Client: The target is a DUF86 domain-containing protein from Gammaproteobacteria: MPDSYYLSAIRLNAKTYQSELNELHDILAQRNLSTFEYRAAERALQVSIETAIGVAKHWAKSLSGMSPSEAYQAFEVISQHQHLNLEQLTNWRKVIGLRNALVHDYLNIDPNIVRSIIAQNYYQQIFDFITQGTRALESV

The starting nanobody is: QLQLVESGGGLVQAGGSMRLSCAASRNIDKMYVGWHRQAPGKQRELVAKIFIGFPYYADSVKGRFTISRDNTKNTVYLQMNSLKVEDTAVYYCAAKPIYRSSDYWGQGTQVTVSS

The two are predicted to dock like this:
Amino acid sequence: MPDSYYLSAIRLNAKTYQSELNELHDILAQRNLSTFEYRAAERALQVSIETAIGVAKHWAKSLSGMSPSEAYQAFEVISQHQHLNLEQLTNWRKVIGLRNALVHDYLNIDPNIVRSIIAQNYYQQIFDFITQGTRALESV
Amino acid sequence: QLQLVESGGGLVQAGGSMRLSCAASRNIDKMYVGWHRQAPGKQRELVAKIFIGFPYYADSVKGRFTISRDNTKNTVYLQMNSLKVEDTAVYYCAAKPIYRSSDYWGQGTQVTVSS
């Protein structure tokens, strides 16, 4: 069971990265990102997804009694307990794939894909989940 | 050794719709897959690409074209709506595995938009 200091730190860090990605979204509405802005985007996405995976593993453990070793399995457990619908679960498979690409292809990930994720607000589902999961863990 | 086979091209009137398909000979889950086009006398240009379900579109086709993927069929689609004469080109399917510097290419399919 994560303690209240852990949950508070998660929420604070998530708010910071969400604010940063929202700012980058607004910039992309007017101009392209600078090199530094682009790297900030990659890091904010990576860290936010990793945060969501951590939350998912704690939440799945609270629901099933066992912490899943695989990221996707955590979201499957949460979906089996009806906290995610099938579309949301399918989207999390895509988001985990993005995290894997950001980690393994740091030299070659296509910047147009990353910019599209930010410009289209595709990252917001990450923070919606973190909010949902930390609230659920708080109520345990 | 990846083979890409395009289908669905042909003649269409301006304002019409057409759907292109690209069937891959093996799993394309960890690849950038997309469509390029080349009009007569022009350089080949990127139209759309998709990576693990996240799409990108060239400005000239945003809002009119939609790229999608069916992983169970190893197939990528390009739905083209509100077609313009300027969309006339040979359309090529391309796939690039994440660890390669060069693309695998299909043979292309002609799309001709008449006014």

Where do they meet?

Consultant: At a mostly helical site. In the binder's CDR2, F51 lies against target A101 and I113, I52 against G97 and L98, and F54 against K94, V95, L98 and I117. Binder Y32 and K49 meet D110 on a target loop. Numbering is sequential along each chain, rather than by an antibody scheme. All structures and outcomes here are computed, not measured.

Client: Does the replacement F51V compromise binding relative to the start?

Consultant: Yes, predicted binding falls. The ring bridges target A101 and I113, and with valine no reliable pose emerges. Valine is probably too short to fill that space.

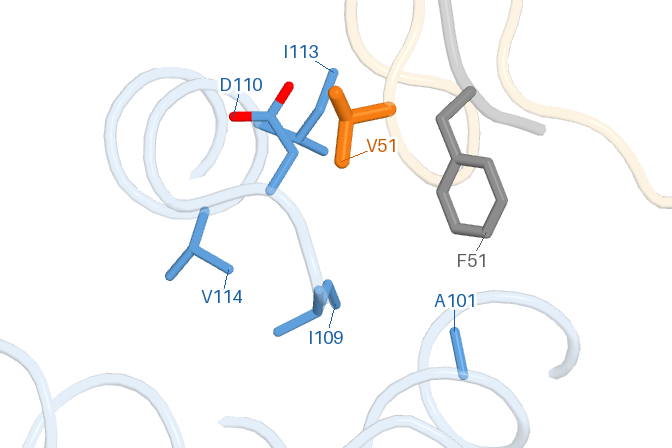
F51V overlaid on the earlier pose, with the old side chain gray, the new one orange, and target residues including A101 and I113 blue. Here and below, any dashes link polar atoms that lie close in one sampled model; the text follows the consensus of the predictions, so the two can differ.

Client: Is binding gained or reduced with F54Y, Y56R and Y99F?

Consultant: Greatly reduced, in the prediction, with no dependable pose. F54 gains a hydroxyl in a largely nonpolar patch, and Y56 gives up the ring lying against target N112. Either could hurt, while Y99 has no steady contact to lose, but their effects can't be separated.

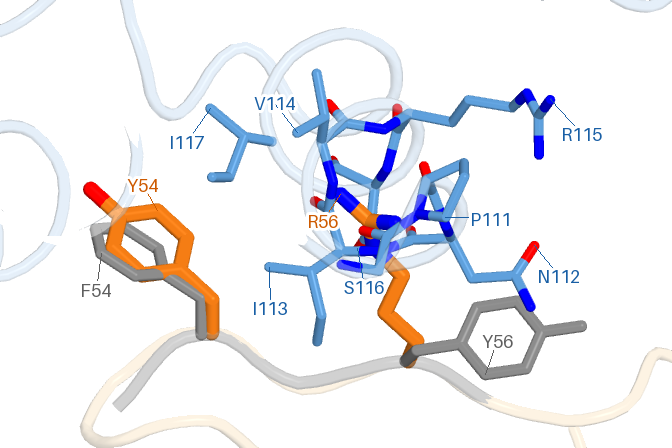
F54Y and Y56R overlaid on the earlier pose, near target N112, S116 and I117.

Client: Is binding worse or better with G53D?

Consultant: Far worse, as modelled, and the placement becomes uncertain. G53 only grazes target K94. Aspartate could in principle pair with that lysine, but CDR2 may need glycine's small size or backbone freedom.

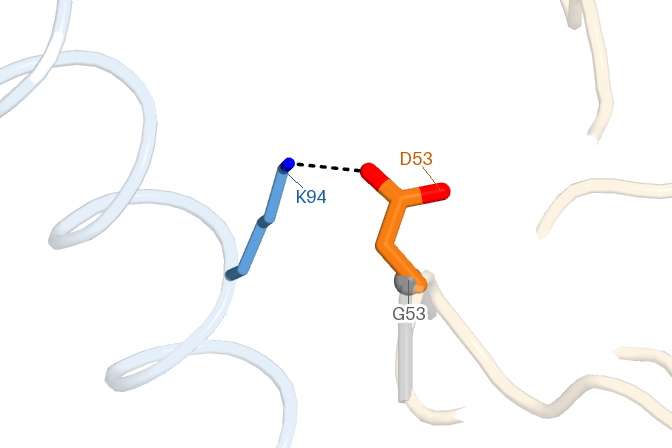
G53D beside target K94.

Client: Would G53D with Y56S and I98Y be affinity-maturing?

Consultant: No, predicted affinity erodes sharply, leaving no trustworthy pose. Y56 and I98 originally rest against target N112 and D105, respectively. Since G53D is so damaging alone, this variant says little about the other replacements.

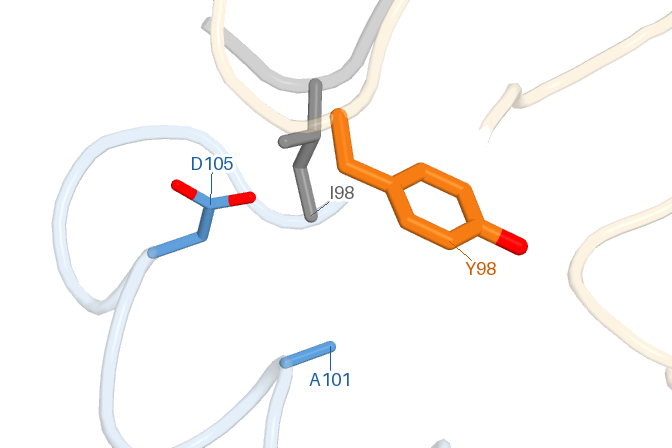
I98Y overlaid on the earlier pose, near target A101 and D105.

Client: Is F51R expected to enhance or reduce affinity?

Consultant: To reduce it greatly, with no settled pose. Arginine has the length valine lacks, but its charge probably suits nonpolar target A101 and I113 poorly.

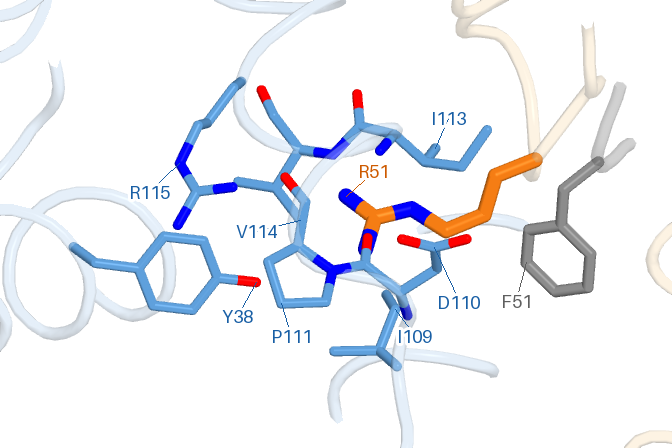
F51R overlaid on the earlier pose, near target I109, D110 and I113.

Client: Does K49Y compromise binding?

Consultant: No, predicted binding about matches the start. Tyrosine keeps lysine's packing against target D110 and I113, and trades the D110 salt bridge for hydrogen bonds to D110 and N112, apparently an even exchange. The start remains the working design.

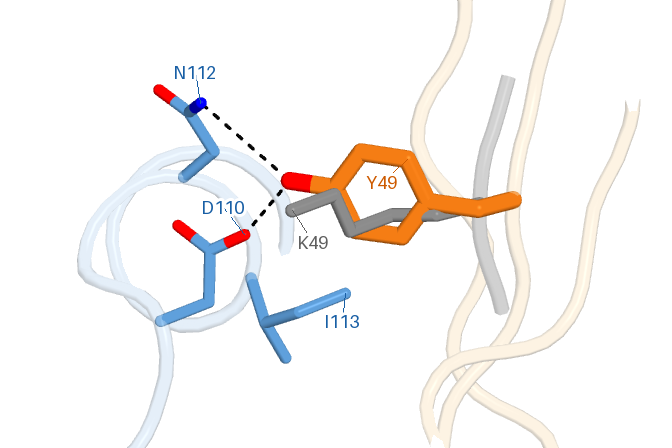
K49Y with target D110, N112 and I113.

Client: Is binding gained or reduced with P55T?

Consultant: Gained, by prediction, so T55 enters the working design. The backbone hydrogen bond to target S116 persists, contact with target Y122 goes, and binder Y99 now meets target H104. Releasing proline's constraint may let the binder settle differently.

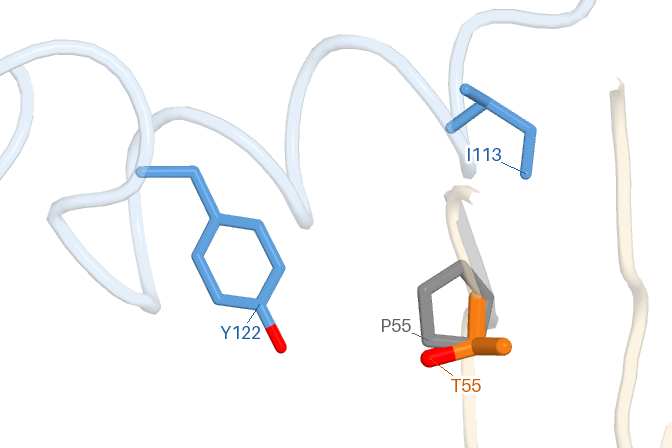
P55T with target I113 and Y122.

Client: Is binding worse or better with I52L?

Consultant: Better, as computed, and L52 is carried forward too. Isoleucine contacts target G97 and L98, leucine only G97. Its different branching may fit the helix more comfortably, but the contacts don't explain the gain.

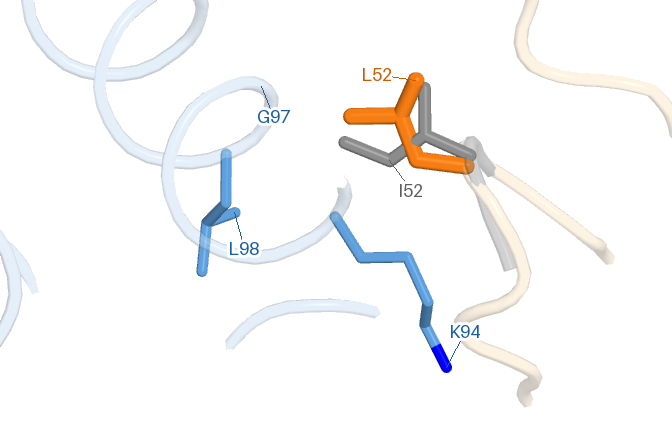
I52L with target K94, G97 and L98.

Client: Would D103Y count as affinity-maturing?

Consultant: No, it erodes predicted affinity. Binder D103 has no steady contact, and tyrosine merely brushes target D110. Binder Y32 and F54 gain contacts, but Y99 loses a backbone hydrogen bond that the working design makes to target D105, which may outweigh them.

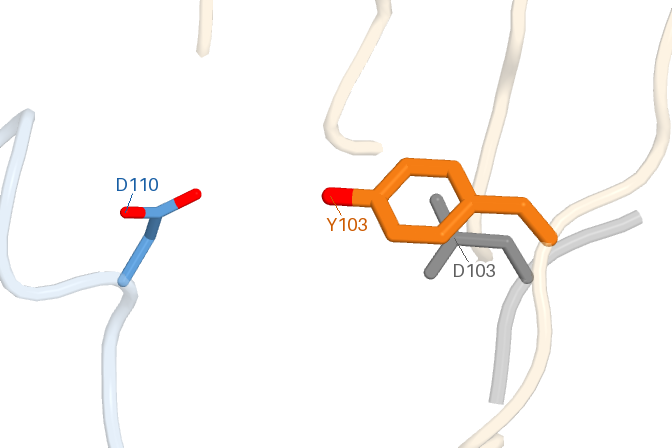
D103Y beside target D110.

Client: Are Y32D, K49R and F51A together expected to enhance or reduce affinity?

Consultant: To reduce it greatly, with no credible pose. Y32 and K49 both meet target D110, which a new aspartate could repel, although arginine keeps lysine's charge. Alanine removes the ring covering target A101 and I113. No single cause is isolated.

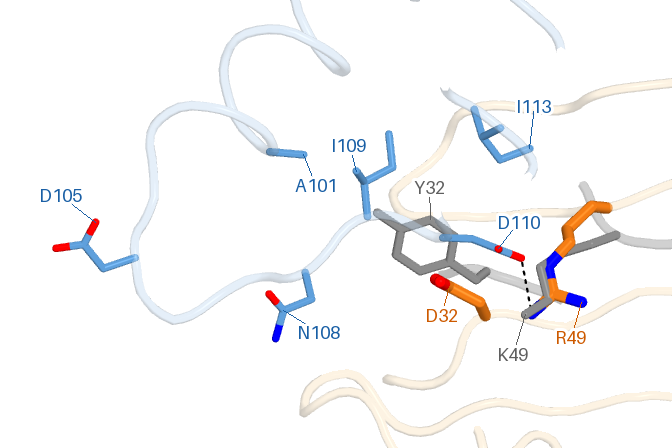
Y32D and K49R near target I109, D110 and I113.

Client: Does combining Y32F, T55S and S101V compromise binding?

Consultant: Yes, severely, according to the prediction. Beforehand, Y32 lies against target D110 and I113, T55's backbone bonds to S116, and S101 skims N108. The replacements look modest, and without a reliable pose the contacts can't explain the drop.

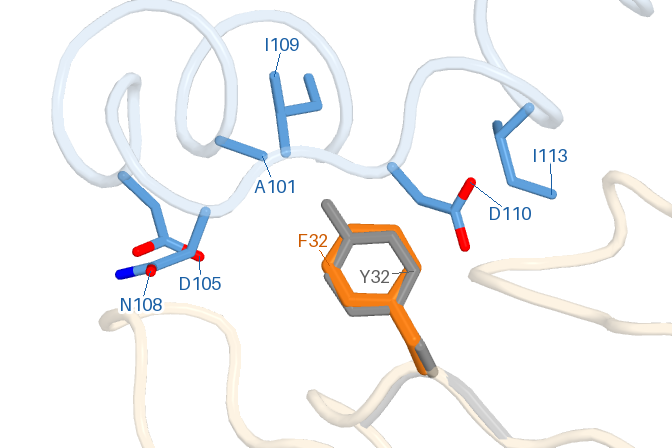
Y32F overlaid on the earlier pose, near target D110 and I113.

Client: Is binding gained or reduced with T55H, Y56Q and S101Y?

Consultant: Much reduced, as modelled, and the pose is unresolved. Larger side chains at binder 55 and 101 could crowd target S116 and N108, while glutamine removes the ring against target N112. Any of these might contribute.

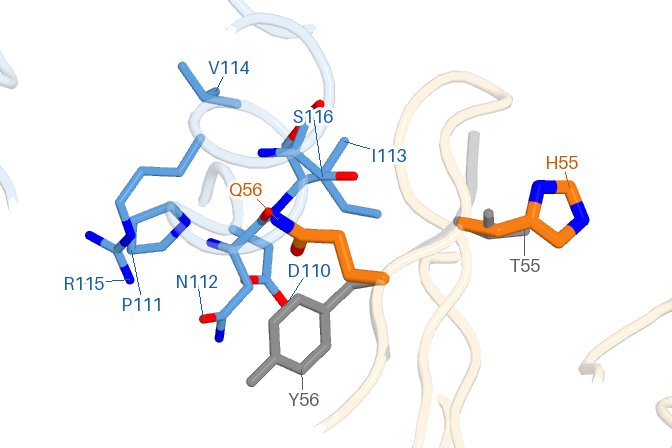
Y56Q and T55H overlaid on the earlier pose, near target N112 and S116.

Client: Is binding worse or better with F51L, L52I and I98G?

Consultant: Far worse, by prediction, with no convincing placement. The variant removes the ring against target A101 and I113, undoes the favorable leucine by G97, and drops a side chain grazing D105. The other position 51 results make F51L a suspect, though it isn't isolated.

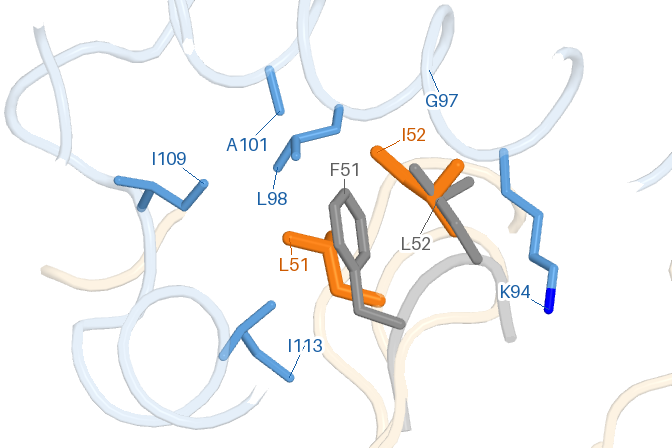
L52I and F51L near target G97, L98, A101 and I113.

Client: Would M31Y mature affinity?

Consultant: No, computed affinity declines. Neither side chain steadily touches the target, so the effect seems indirect. Binder Y32 gains contacts, but CDR3 loses hydrogen bonds from K96 to target N108's backbone and from Y99's backbone to target D105.

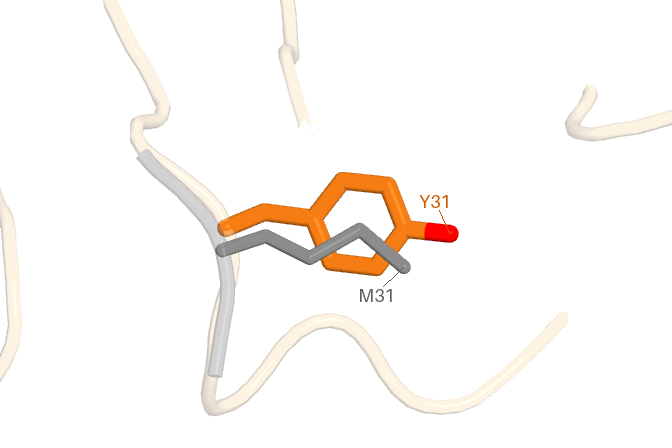
M31Y, with no target residue near enough to draw.

Client: Is T55V expected to enhance or reduce affinity?

Consultant: To reduce it. Valine keeps the backbone bond to target S116, and Y32 gains one to target D110, but binder K96 and Y99 lose contacts with target N108, H104 and D105. Exchanging a hydroxyl for a methyl may shift how the binder sits.

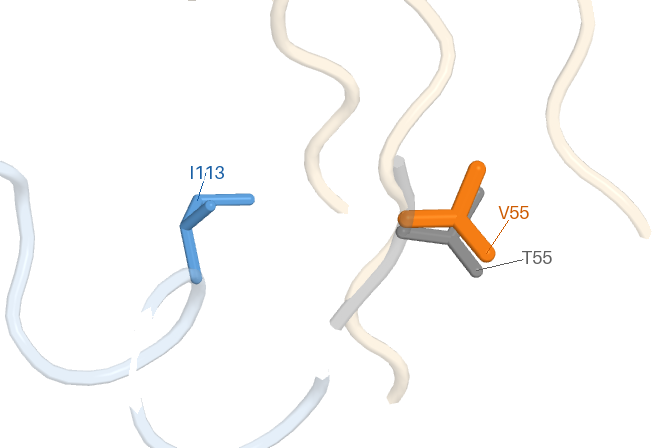
T55V beside target I113.

Client: Does K49T compromise binding relative to the working design?

Consultant: Yes, predicted binding weakens. Short, neutral threonine loses the salt bridge to target D110 and hardly reaches D110 or I113, without tyrosine's compensating hydrogen bonds. Binder Y32 and I98 gain contacts, while those same K96 and Y99 contacts disappear.

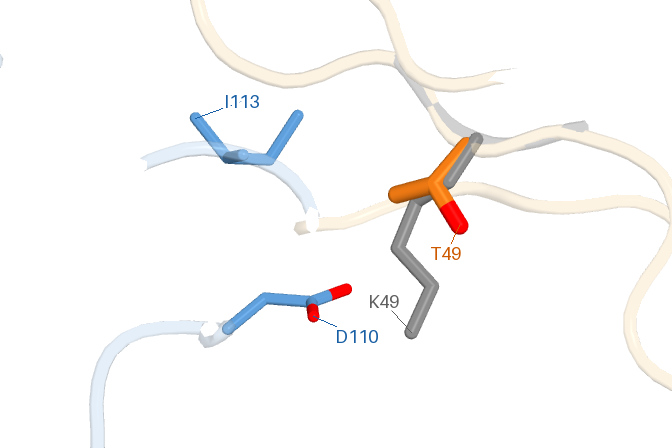
K49T with target D110 and I113.

Client: Is binding gained or reduced with K49T, T55P and I98G?

Consultant: Gained, as predicted, and this becomes the working design. T49 gives up the salt bridge, and G98 loses a faint contact with target D105. P55 keeps the bond to target S116 and regains Y122. Binder F51 adds target I109, F54 adds V95, and Y32 bonds to D110's backbone while leaving I113. The K96 bond to target N108 and Y99's contact with H104 go.

K49T hurts alone, and threonine earlier beats proline at 55, so the benefit seems to depend on context. Glycine may let CDR3 rearrange, but no variant isolates it.

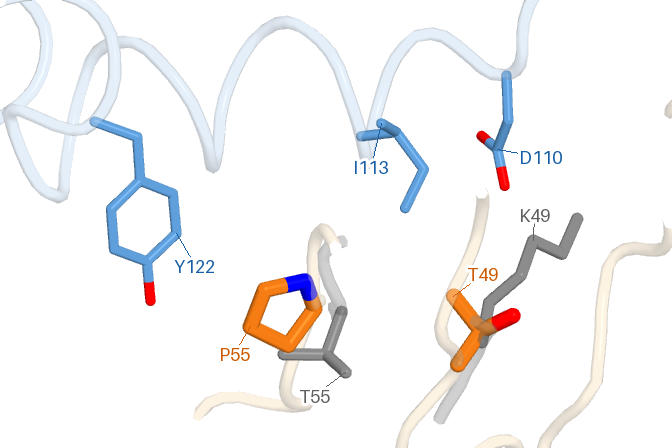
T55P and K49T with target D110, I113 and Y122.

Client: Which design is best overall?

Consultant: The one carrying K49T, I52L and I98G, with P55 restored. It is predicted to bind far better than the start, with moderate confidence in its interface. Its sequence is: QLQLVESGGGLVQAGGSMRLSCAASRNIDKMYVGWHRQAPGKQRELVATIFLGFPYYADSVKGRFTISRDNTKNTVYLQMNSLKVEDTAVYYCAAKPGYRSSDYWGQGTQVTVSS

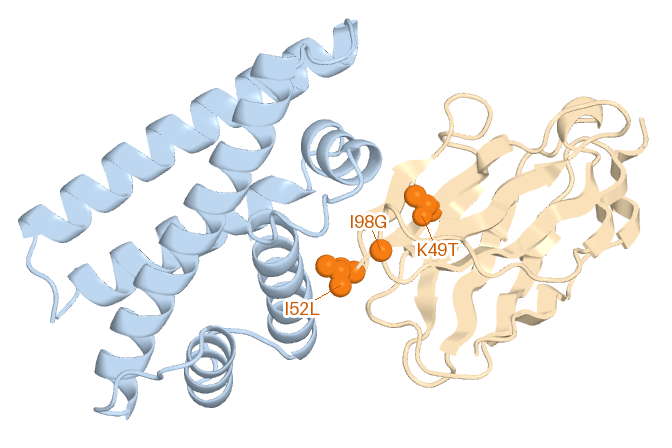
The whole final complex, with the target pale blue, the binder pale orange, and side chains differing from the start as orange spheres.

Client: What does this target want from a binder?

Consultant: The predictions favor a hydrophobic CDR2 against the helices: phenylalanine at 51 on target A101, I109 and I113, leucine at 52 over G97, and glycine at 53. The best design also keeps F54 on the target's V95, L98 and I117 patch, Y56 on N112 and S116, Y32 at D110, and Y99 along I109 to P111, though these aromatics are never replaced singly. Binder 55 supplies a backbone hydrogen bond to target S116, with proline or threonine favored according to context. The salt bridge from binder 49 is dispensable in some settings.

The predictions disfavor small or charged residues at 51, aspartate at 53, valine at 55, and tyrosine at 31 or 103. They also suggest judging replacements in combination, since one that hurts alone can belong to a better design.